# Nanobody mutations against bacterial methionine–tRNA ligase

Target, bacterial methionine–tRNA ligase (possibly a single domain of it): MKEQITYDIFDKVDIRVGTVISVKKNEKARKPSLVVEVDFGEEIGIKQSSAQITHYYNEENLKGKQVIGVCNFAEKNIAGVVSQVLILGSIDKEGKVILVHPSQKSENGLPIA

Starting nanobody, numbered sequentially rather than by an antibody scheme: EVKLVESGGGLVQPGGSLRLSCAASGFTLSTYELGWYRQTPGKQRDLVADISLDGSTYYGDSVKGRFTISRDNTKNTVYLQMNSLKPEDTAVYYCAAFGILADGFDYWGQGTQVTVSS

In silico complex, binder last:
């Protein structure tokens, strides 16, 4: 189990619901990856991320789905890919990811608490 | 604070062995892909070895069969066992941790010098 935190640390993490609007393979990645664009609503806008999620997800089955993302990281542009958001998922011992979705459709940009 | 710290570098004769260690503090390695890279002055970092979450490993052609990467998630540490060392292996060795949910969110150590000379 990780170290204990105080609520102020959690409250600094800007976590939002968004909808995947675009999915493409990341041709520049060392490992099989997808580049996703996610609509986080009017305030935050469209953000992209690259993630190793190809075990269960592809261009067909992820577009239009809602995801949960951390939106307040500084941008990273390494190897020509800009990641602007961290999408959340469970990671098993083999690195297989199951993404976190809202249980019902939610409005893009709503905060997660 | 978040950091990776390499250790175990040094001077060794050709044909010798060294074991590098890289310990993480401020985060856990269990959900990260891990790798070792090396750099000589004036050149880009070259991949030496990496280890995936499922335990599969990759090695650069020049070190295959001589180097072994391993991870110990309970000690929050990644290792590089280097055998049959050659002068061409002389470099600064860096460990790196790569997040699988967001490429570009990675951590790098400060490096440890390995020198192979008689």
């Amino acid at each position: 189990m990780k170290e204990q935190i105080t609520y102020d640390i959690f409250d600094k993490v800007d976590i939002r619901v968004g909808t995947v609007i675009s999915v493409k393979k990341n041709e520049k990645a060392r490992k099989p990856s997808l580049v996703v664009e996610v609509d986080f609503g009017e305030e935050i806008g469209i953000k992209q991320s690259s993630a190793q999620i190809t075990h269960y997800y592809n261009e067909e089955n992820l577009k239009g789905k809602q995801v949960i993302g951390v939106c307040n990281f500084a941008e990273k542009n390494i190897a020509g890919v800009v990641s602007q958001v961290l999408i959340l998922g469970s990671i098993d011992k083999e690195g297989k990811v199951i993404l976190v979705h809202p249980s019902q459709k939610s409005e893009n940009g709503l905060p997660i608490a | 604070e978040v950091k990776l710290v390499e250790s175990g570098g040094g001077l060794v004769q050709p044909g010798g062995s060294l074991r590098l260690s890289c310990a993480a503090s401020g985060f856990t390695l269990s959900t990260y892909e891990l790798g070792w890279y090396r750099q000589t002055p004036g050149k880009q970092r070259d991949l030496v070895a990496d280890i995936s979450l499922d335990g599969s490993t990759y090695y650069g052609d020049s070190v295959k069969g001589r180097f072994t990467i391993s991870r110990d998630n309970t000690k929050n540490t990644v290792y590089l066992q280097m055998n049959s060392l050659k002068p061409e292996d002389t470099a600064v060795y860096y460990c790196a941790a790569f997040g699988i949910l967001a490429d570009g969110f990675d951590y790098w150590g400060q490096g440890t010098q390995v020198t192979v000379s008689s």

Every structure and outcome described here is a computed prediction, and no binding has been measured.

## CDR1 and CDR2 near target K31 and G95

Trial 1 applies E33→D/S52→R/L53→F to the starting nanobody, and the variant ranks lower. In the starting design, binder E33 forms a salt bridge with target K31, binder S52 hydrogen-bonds to the same lysine, and binder L53 rests against target G95. The variant cannot be placed reliably, so its contacts are unknown. Shortening an acid and adding a positive charge beside a lysine could both be costly, but no single mutation can be blamed. The starting design remains the incumbent, the best so far.

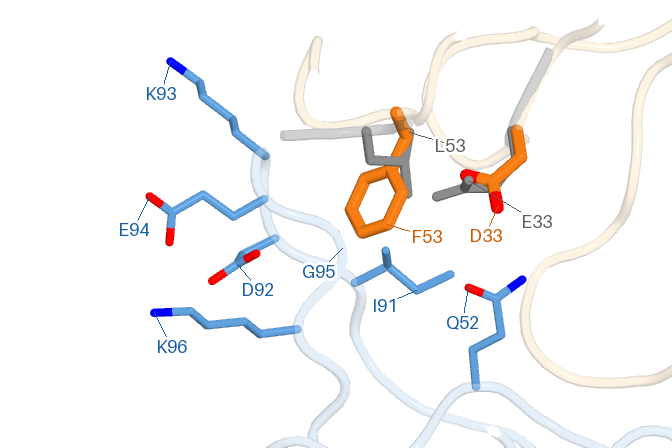
L53→F and E33→D overlaid on the earlier pose near target Q52 and I91–K96, with old side chains gray, new ones orange and target residues blue. The close-ups each come from a single predicted structure, whose polar contacts are dashed; the text follows the consensus of the predictions, so the two can differ.

## CDR3 near target Q52 and S83

In trial 2, I100→H weakens the modelled interaction. Binder I100 makes a backbone hydrogen bond with target Q52 and lies against Q52, I91, G95 and V97. Histidine keeps that bond and adds others to target Q52 and G95, but loses V97. This partly hydrophobic site probably suits an aliphatic side chain better than a polar ring, and isoleucine stays.

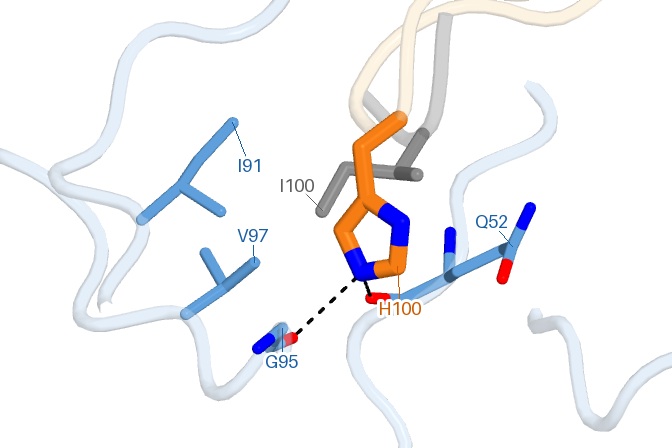
I100→H among target Q52, I91, G95 and V97.

Trial 3, G104→F, ranks about level with the incumbent. The glycine has no consistent partner, whereas phenylalanine meets target F73, K76 and S83, and binder D103 gains a hydrogen bond to that serine. The added contact brings no net benefit, perhaps because the loop gives up glycine's flexibility, and the mutation is dropped.

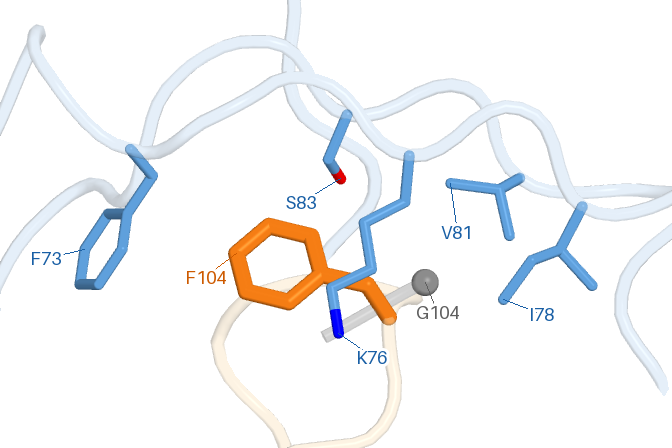
G104→F beside target F73, K76, I78 and S83.

Trial 4 combines L53→N/G99→L/A102→Y, and the calculation shows no real preference. Binder A102 touches target L86; tyrosine extends this to S83 and V85 and hydrogen-bonds to the S83 backbone. Binder N53 only grazes target I91–G95, where leucine sat against G95, and L99 brushes target Q52. Elsewhere, binder D103 gains target A51, while I100 loses target G95 and V97 and L101 loses target L88. Gains and losses may cancel, and the incumbent stands.

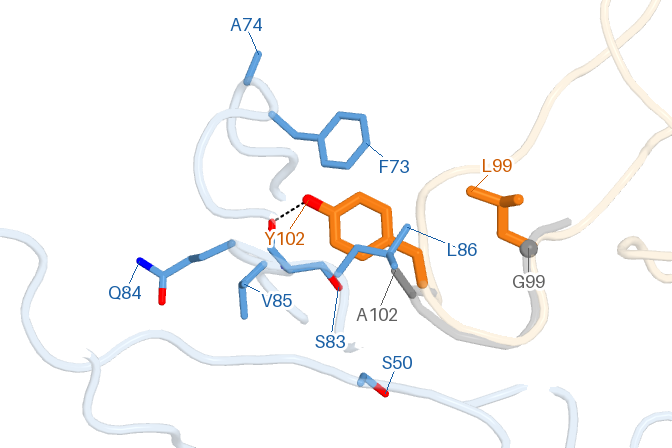
A102→Y and G99→L with target S50, F73 and S83–L86.

## Around target R30

With D50→Y, trial 5 is far less likely to bind, by the model. Binder D50 forms salt bridges with target R30 and K31, and the tyrosine variant has no dependable docking position. The mutation removes a charge and introduces a large ring. Crowding against this basic loop is a plausible cause, although this trial alone cannot separate size from charge. Aspartate is retained.

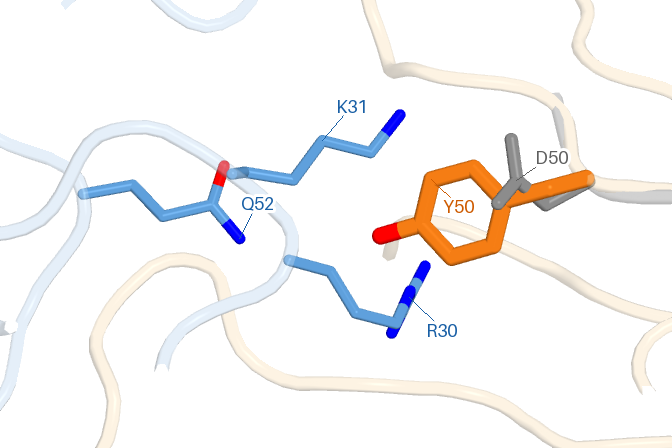
D50→Y superimposed on the earlier pose, with target R30, K31 and Q52.

Trial 6 makes F98→E, which is favored by the calculation and enters the incumbent. Neither residue at binder position 98 holds a steady contact with the target. The differences appear elsewhere: binder L53 now meets target E94, D103 meets target I78, and F105 meets target L86. The effect may be indirect, through the way CDR3 settles or through a more negative charge near the target's basic loop, but direct contacts do not explain it.

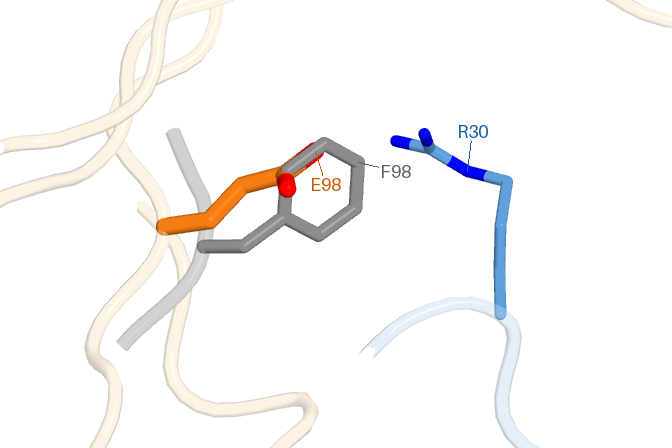
F98→E shown with target R30.

## The target's L86–V97 surface and S50 strand

Trial 7 introduces L101→A, and the modelled interaction gets much weaker. Binder L101 nestles against target L88, G89, I91 and V97, a nonpolar patch on the strands. With alanine, the model finds no convincing arrangement of the complex. A methyl group cannot fill the space of a leucine, which suggests that L101 is a hydrophobic anchor. It stays in place.

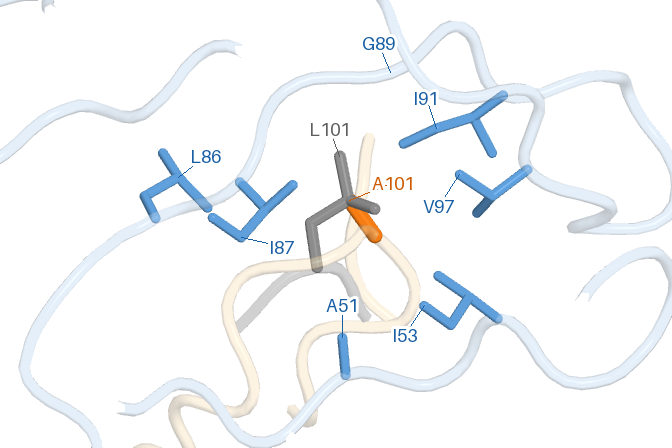
L101→A amid target L86, G89, I91 and V97.

Trial 8, T31→I/L53→I/D103→E, ranks higher, and all three mutations are carried forward. Binder position 31 stays against target I91, while position 53 keeps target G95 and trades E94 for K93. Binder D103 already hydrogen-bonds to target S50, both backbone to backbone and through a side chain. The longer glutamate preserves this, leaves target I78, and adds hydrogen bonds to S33 and Q52, plus one from its backbone to S83. Binder L101 also gains target L86, while I100 loses target G95. Better reach into a polar cluster is a reasonable explanation, but the credit belongs to the set.

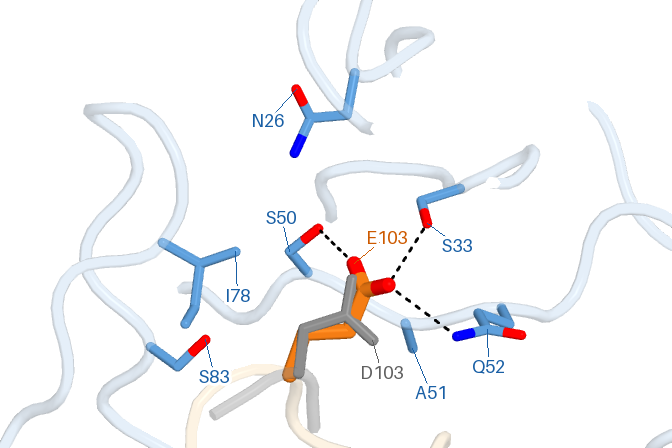
D103→E with target S33, S50, Q52, I78 and S83.

In trial 9, I31→L is expected to hurt, so isoleucine remains. Either isomer lies against target I91, and the contacts do not account for the difference. Branching close to the backbone, which isoleucine shares with the original threonine, may suit this CDR1 position.

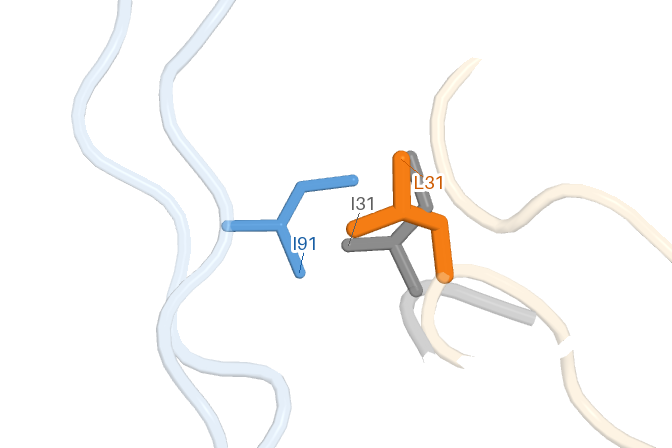
I31→L next to target I91.

## CDR3 along target F73–L86

A102→M, in trial 10, strengthens the modelled interaction and joins the incumbent. Where alanine reaches only target L86, methionine spreads over F73, K76, S83, Q84, V85 and L86, and its backbone hydrogen-bonds to K76. Binder D106 gains a salt bridge with that lysine. Binder E103 picks up target A51 but gives up its bond to S83, while I100 loses target V97 and F105 loses target F73. A long, flexible, nonpolar chain seems to fit this surface well. Tyrosine covers part of it in trial 4, but the accompanying mutations prevent a fair comparison.

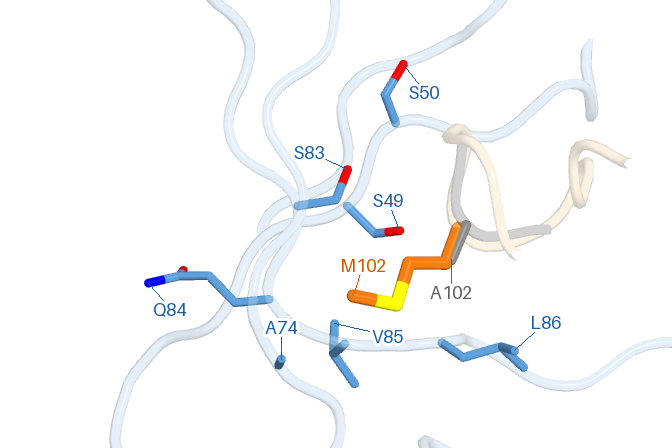
A102→M alongside target S49, S50, A74 and S83–L86.

Trial 11 tests G99→N, which the calculation disfavors. Binder G99 has no lasting target contact, and asparagine merely skims target L86, so the contacts say little. A side chain here may disturb the loop just ahead of binder I100 and L101. Leucine passes without net loss in the combination of trial 4, however, so glycine is kept without being shown to be essential.

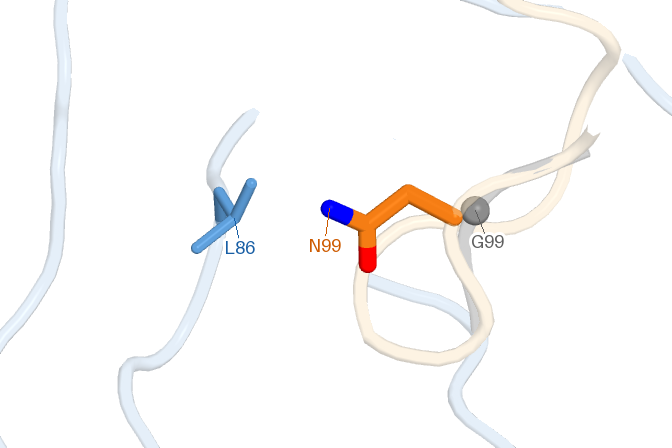
G99→N near target L86.

## The flanks at target R30, K31 and K76

After D50→S in trial 12, the modelled interaction is about as strong as before. The salt bridges to target R30 and K31 give way to a faint contact with R30, and binder Y58 also loses its hold on that arginine. The charge at binder position 50 therefore looks dispensable in this background, making bulk the likelier problem with tyrosine in trial 5. The incumbent keeps D50.

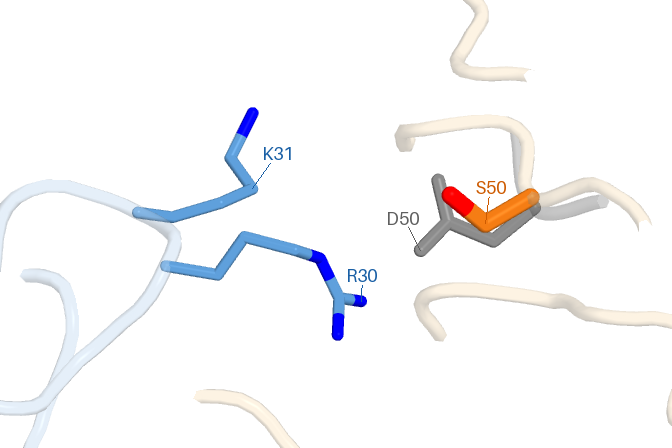
D50→S facing target R30 and K31.

Trial 13 brings L29→I/L34→N/F105→L and leaves the ranking essentially unchanged. Binder positions 29 and 34 have no regular target partner before or after. Binder F105 lightly touches target K76 and I78, whereas leucine settles against F73. Binder L47 gains target R30, and E103 regains its bond to target S83 while losing A51, but M102 parts from target K76. This looks like an even exchange, and none of the mutations is adopted.

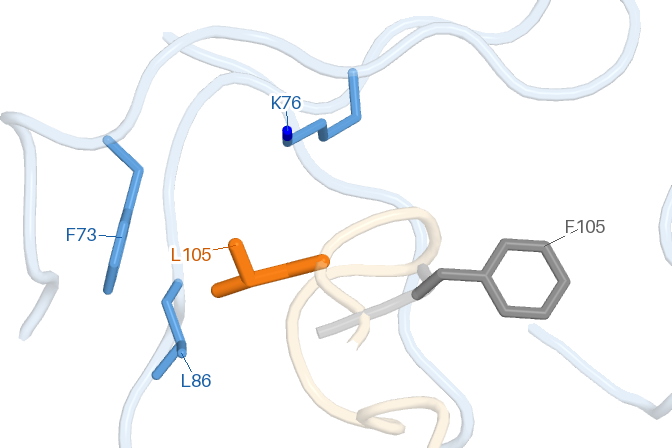
F105→L near target F73, K76 and L86, with the old binder overlaid on the new pose.

In trial 14, S52→Q is expected neither to help nor to hurt. The serine's hydrogen bond to target K31 becomes a simple packing contact, and binder E33 gains a hydrogen bond to the target's own Q52. The original bond appears replaceable, though with nothing gained overall, serine stays.

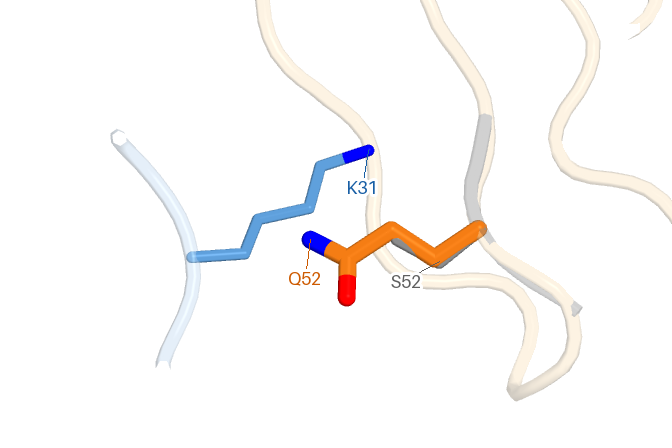
Binder S52→Q beside target K31.

The D106→E variant of trial 15 is about as likely to bind as the incumbent, by the model. Either acid forms a salt bridge with target K76. The flexible lysine can probably accommodate the extra methylene, and aspartate is retained.

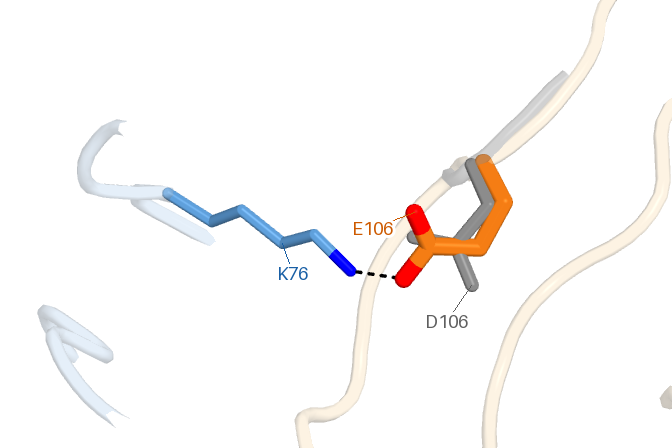
D106→E opposite target K76.

Trial 16, S52→W, is neither favored nor disfavored by the calculation. Tryptophan replaces the hydrogen bond to target K31 by lying across K31 and P32. Binder E98 gains a salt bridge to target K31, and the backbone of binder G104 bonds to target K76. The mutation is not kept, but room for so large a ring suggests that size alone at position 52 does not explain trial 1.

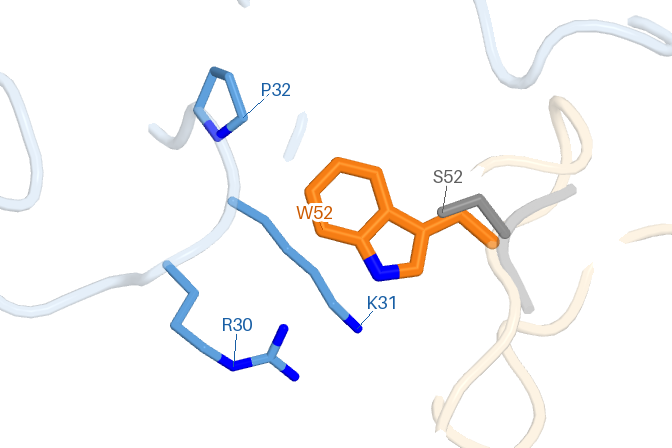
S52→W with target R30, K31 and P32.

## Target K2 and the polar cluster around S50

Trial 17 makes T28→E, with no appreciable change in the modelled interaction. Binder T28 only glances off target K2, and glutamate forms no stable contact despite the complementary charge. A backbone hydrogen bond appears between binder G104 and target K76. Position 28 is probably too peripheral to hold an ion pair, and threonine remains.

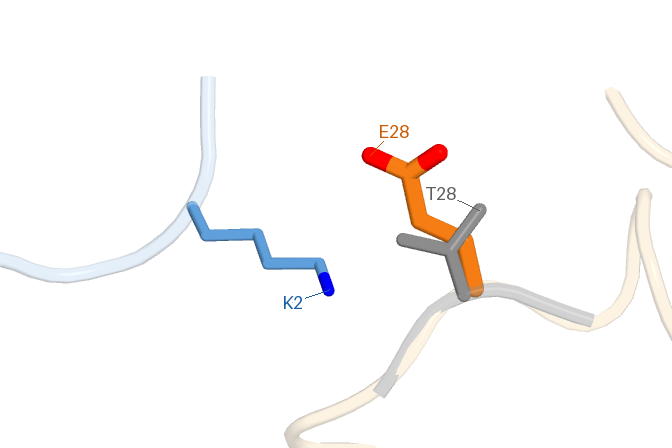
T28→E shown with target K2.

Trial 18 reverses a charge with E103→K and ranks about the same as the incumbent, which is retained. Lysine keeps the backbone pairing with target S50, the hydrogen bond to Q52 and the packing against both. It loses the side-chain bonds to target S33 and S50 and the contact with A51, while binder L101 gains a backbone bond to target I87. Backbone pairing and reach thus seem to matter more here than negative charge.

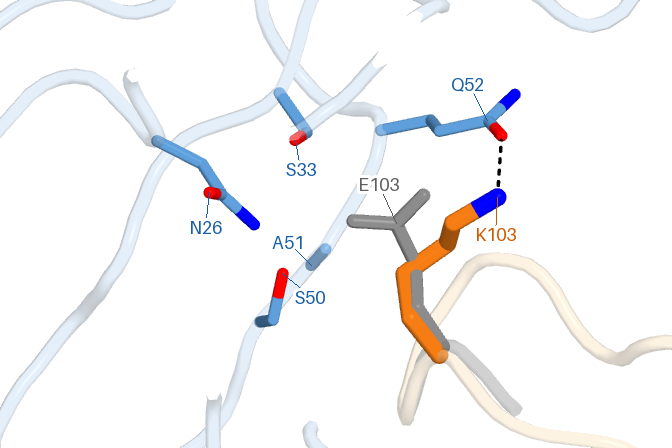
E103→K among target N26, S33, S50, A51 and Q52.

## What the target wants from a binder

The best design overall comes from trial 10. It carries T31→I/L53→I/F98→E/A102→M/D103→E and ranks far higher than the starting nanobody, with a confidently predicted interface.

Final nanobody: EVKLVESGGGLVQPGGSLRLSCAASGFTLSIYELGWYRQTPGKQRDLVADISIDGSTYYGDSVKGRFTISRDNTKNTVYLQMNSLKPEDTAVYYCAAEGILMEGFDYWGQGTQVTVSS

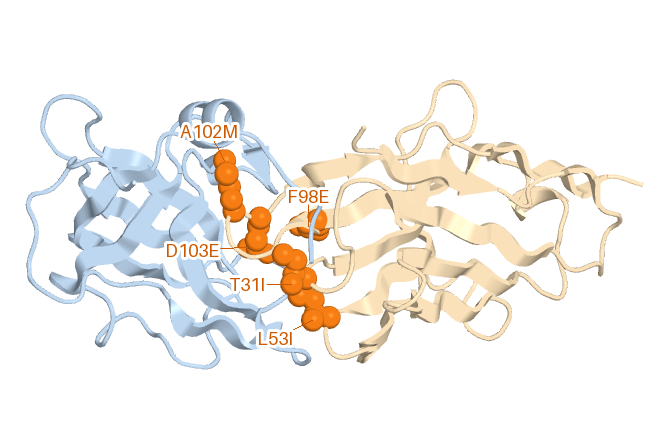
The whole final complex, with the target pale blue, the binder pale orange and side chains that differ from the start as orange spheres.

The predictions favor a nonpolar run in CDR3: I100 against target Q52 and I91, L101 on target L86, G89, I91 and V97, and M102 across target F73, K76 and S83–L86. Backbone hydrogen bonds from binder positions 100 and 103 to target Q52 and S50 frame this run. Position 103 accepts a long polar side chain of either charge. Glutamate is preferred to phenylalanine at binder position 98, and isoleucine to leucine at 31.

On the flanks, binder acids E33, D50 and D106 pair with the target's basic residues at K31, R30/K31 and K76 respectively, while binder I53 and D54 lie along target K93–G95. The model allows some freedom here, accepting serine at binder position 50, glutamine or tryptophan at 52, and either acid at 106.

The calculations argue against trimming binder L101 to alanine, or placing tyrosine at 50, histidine at 100 or asparagine at 99. Extra contacts alone, such as those of phenylalanine at 104, are no assurance of stronger predicted binding.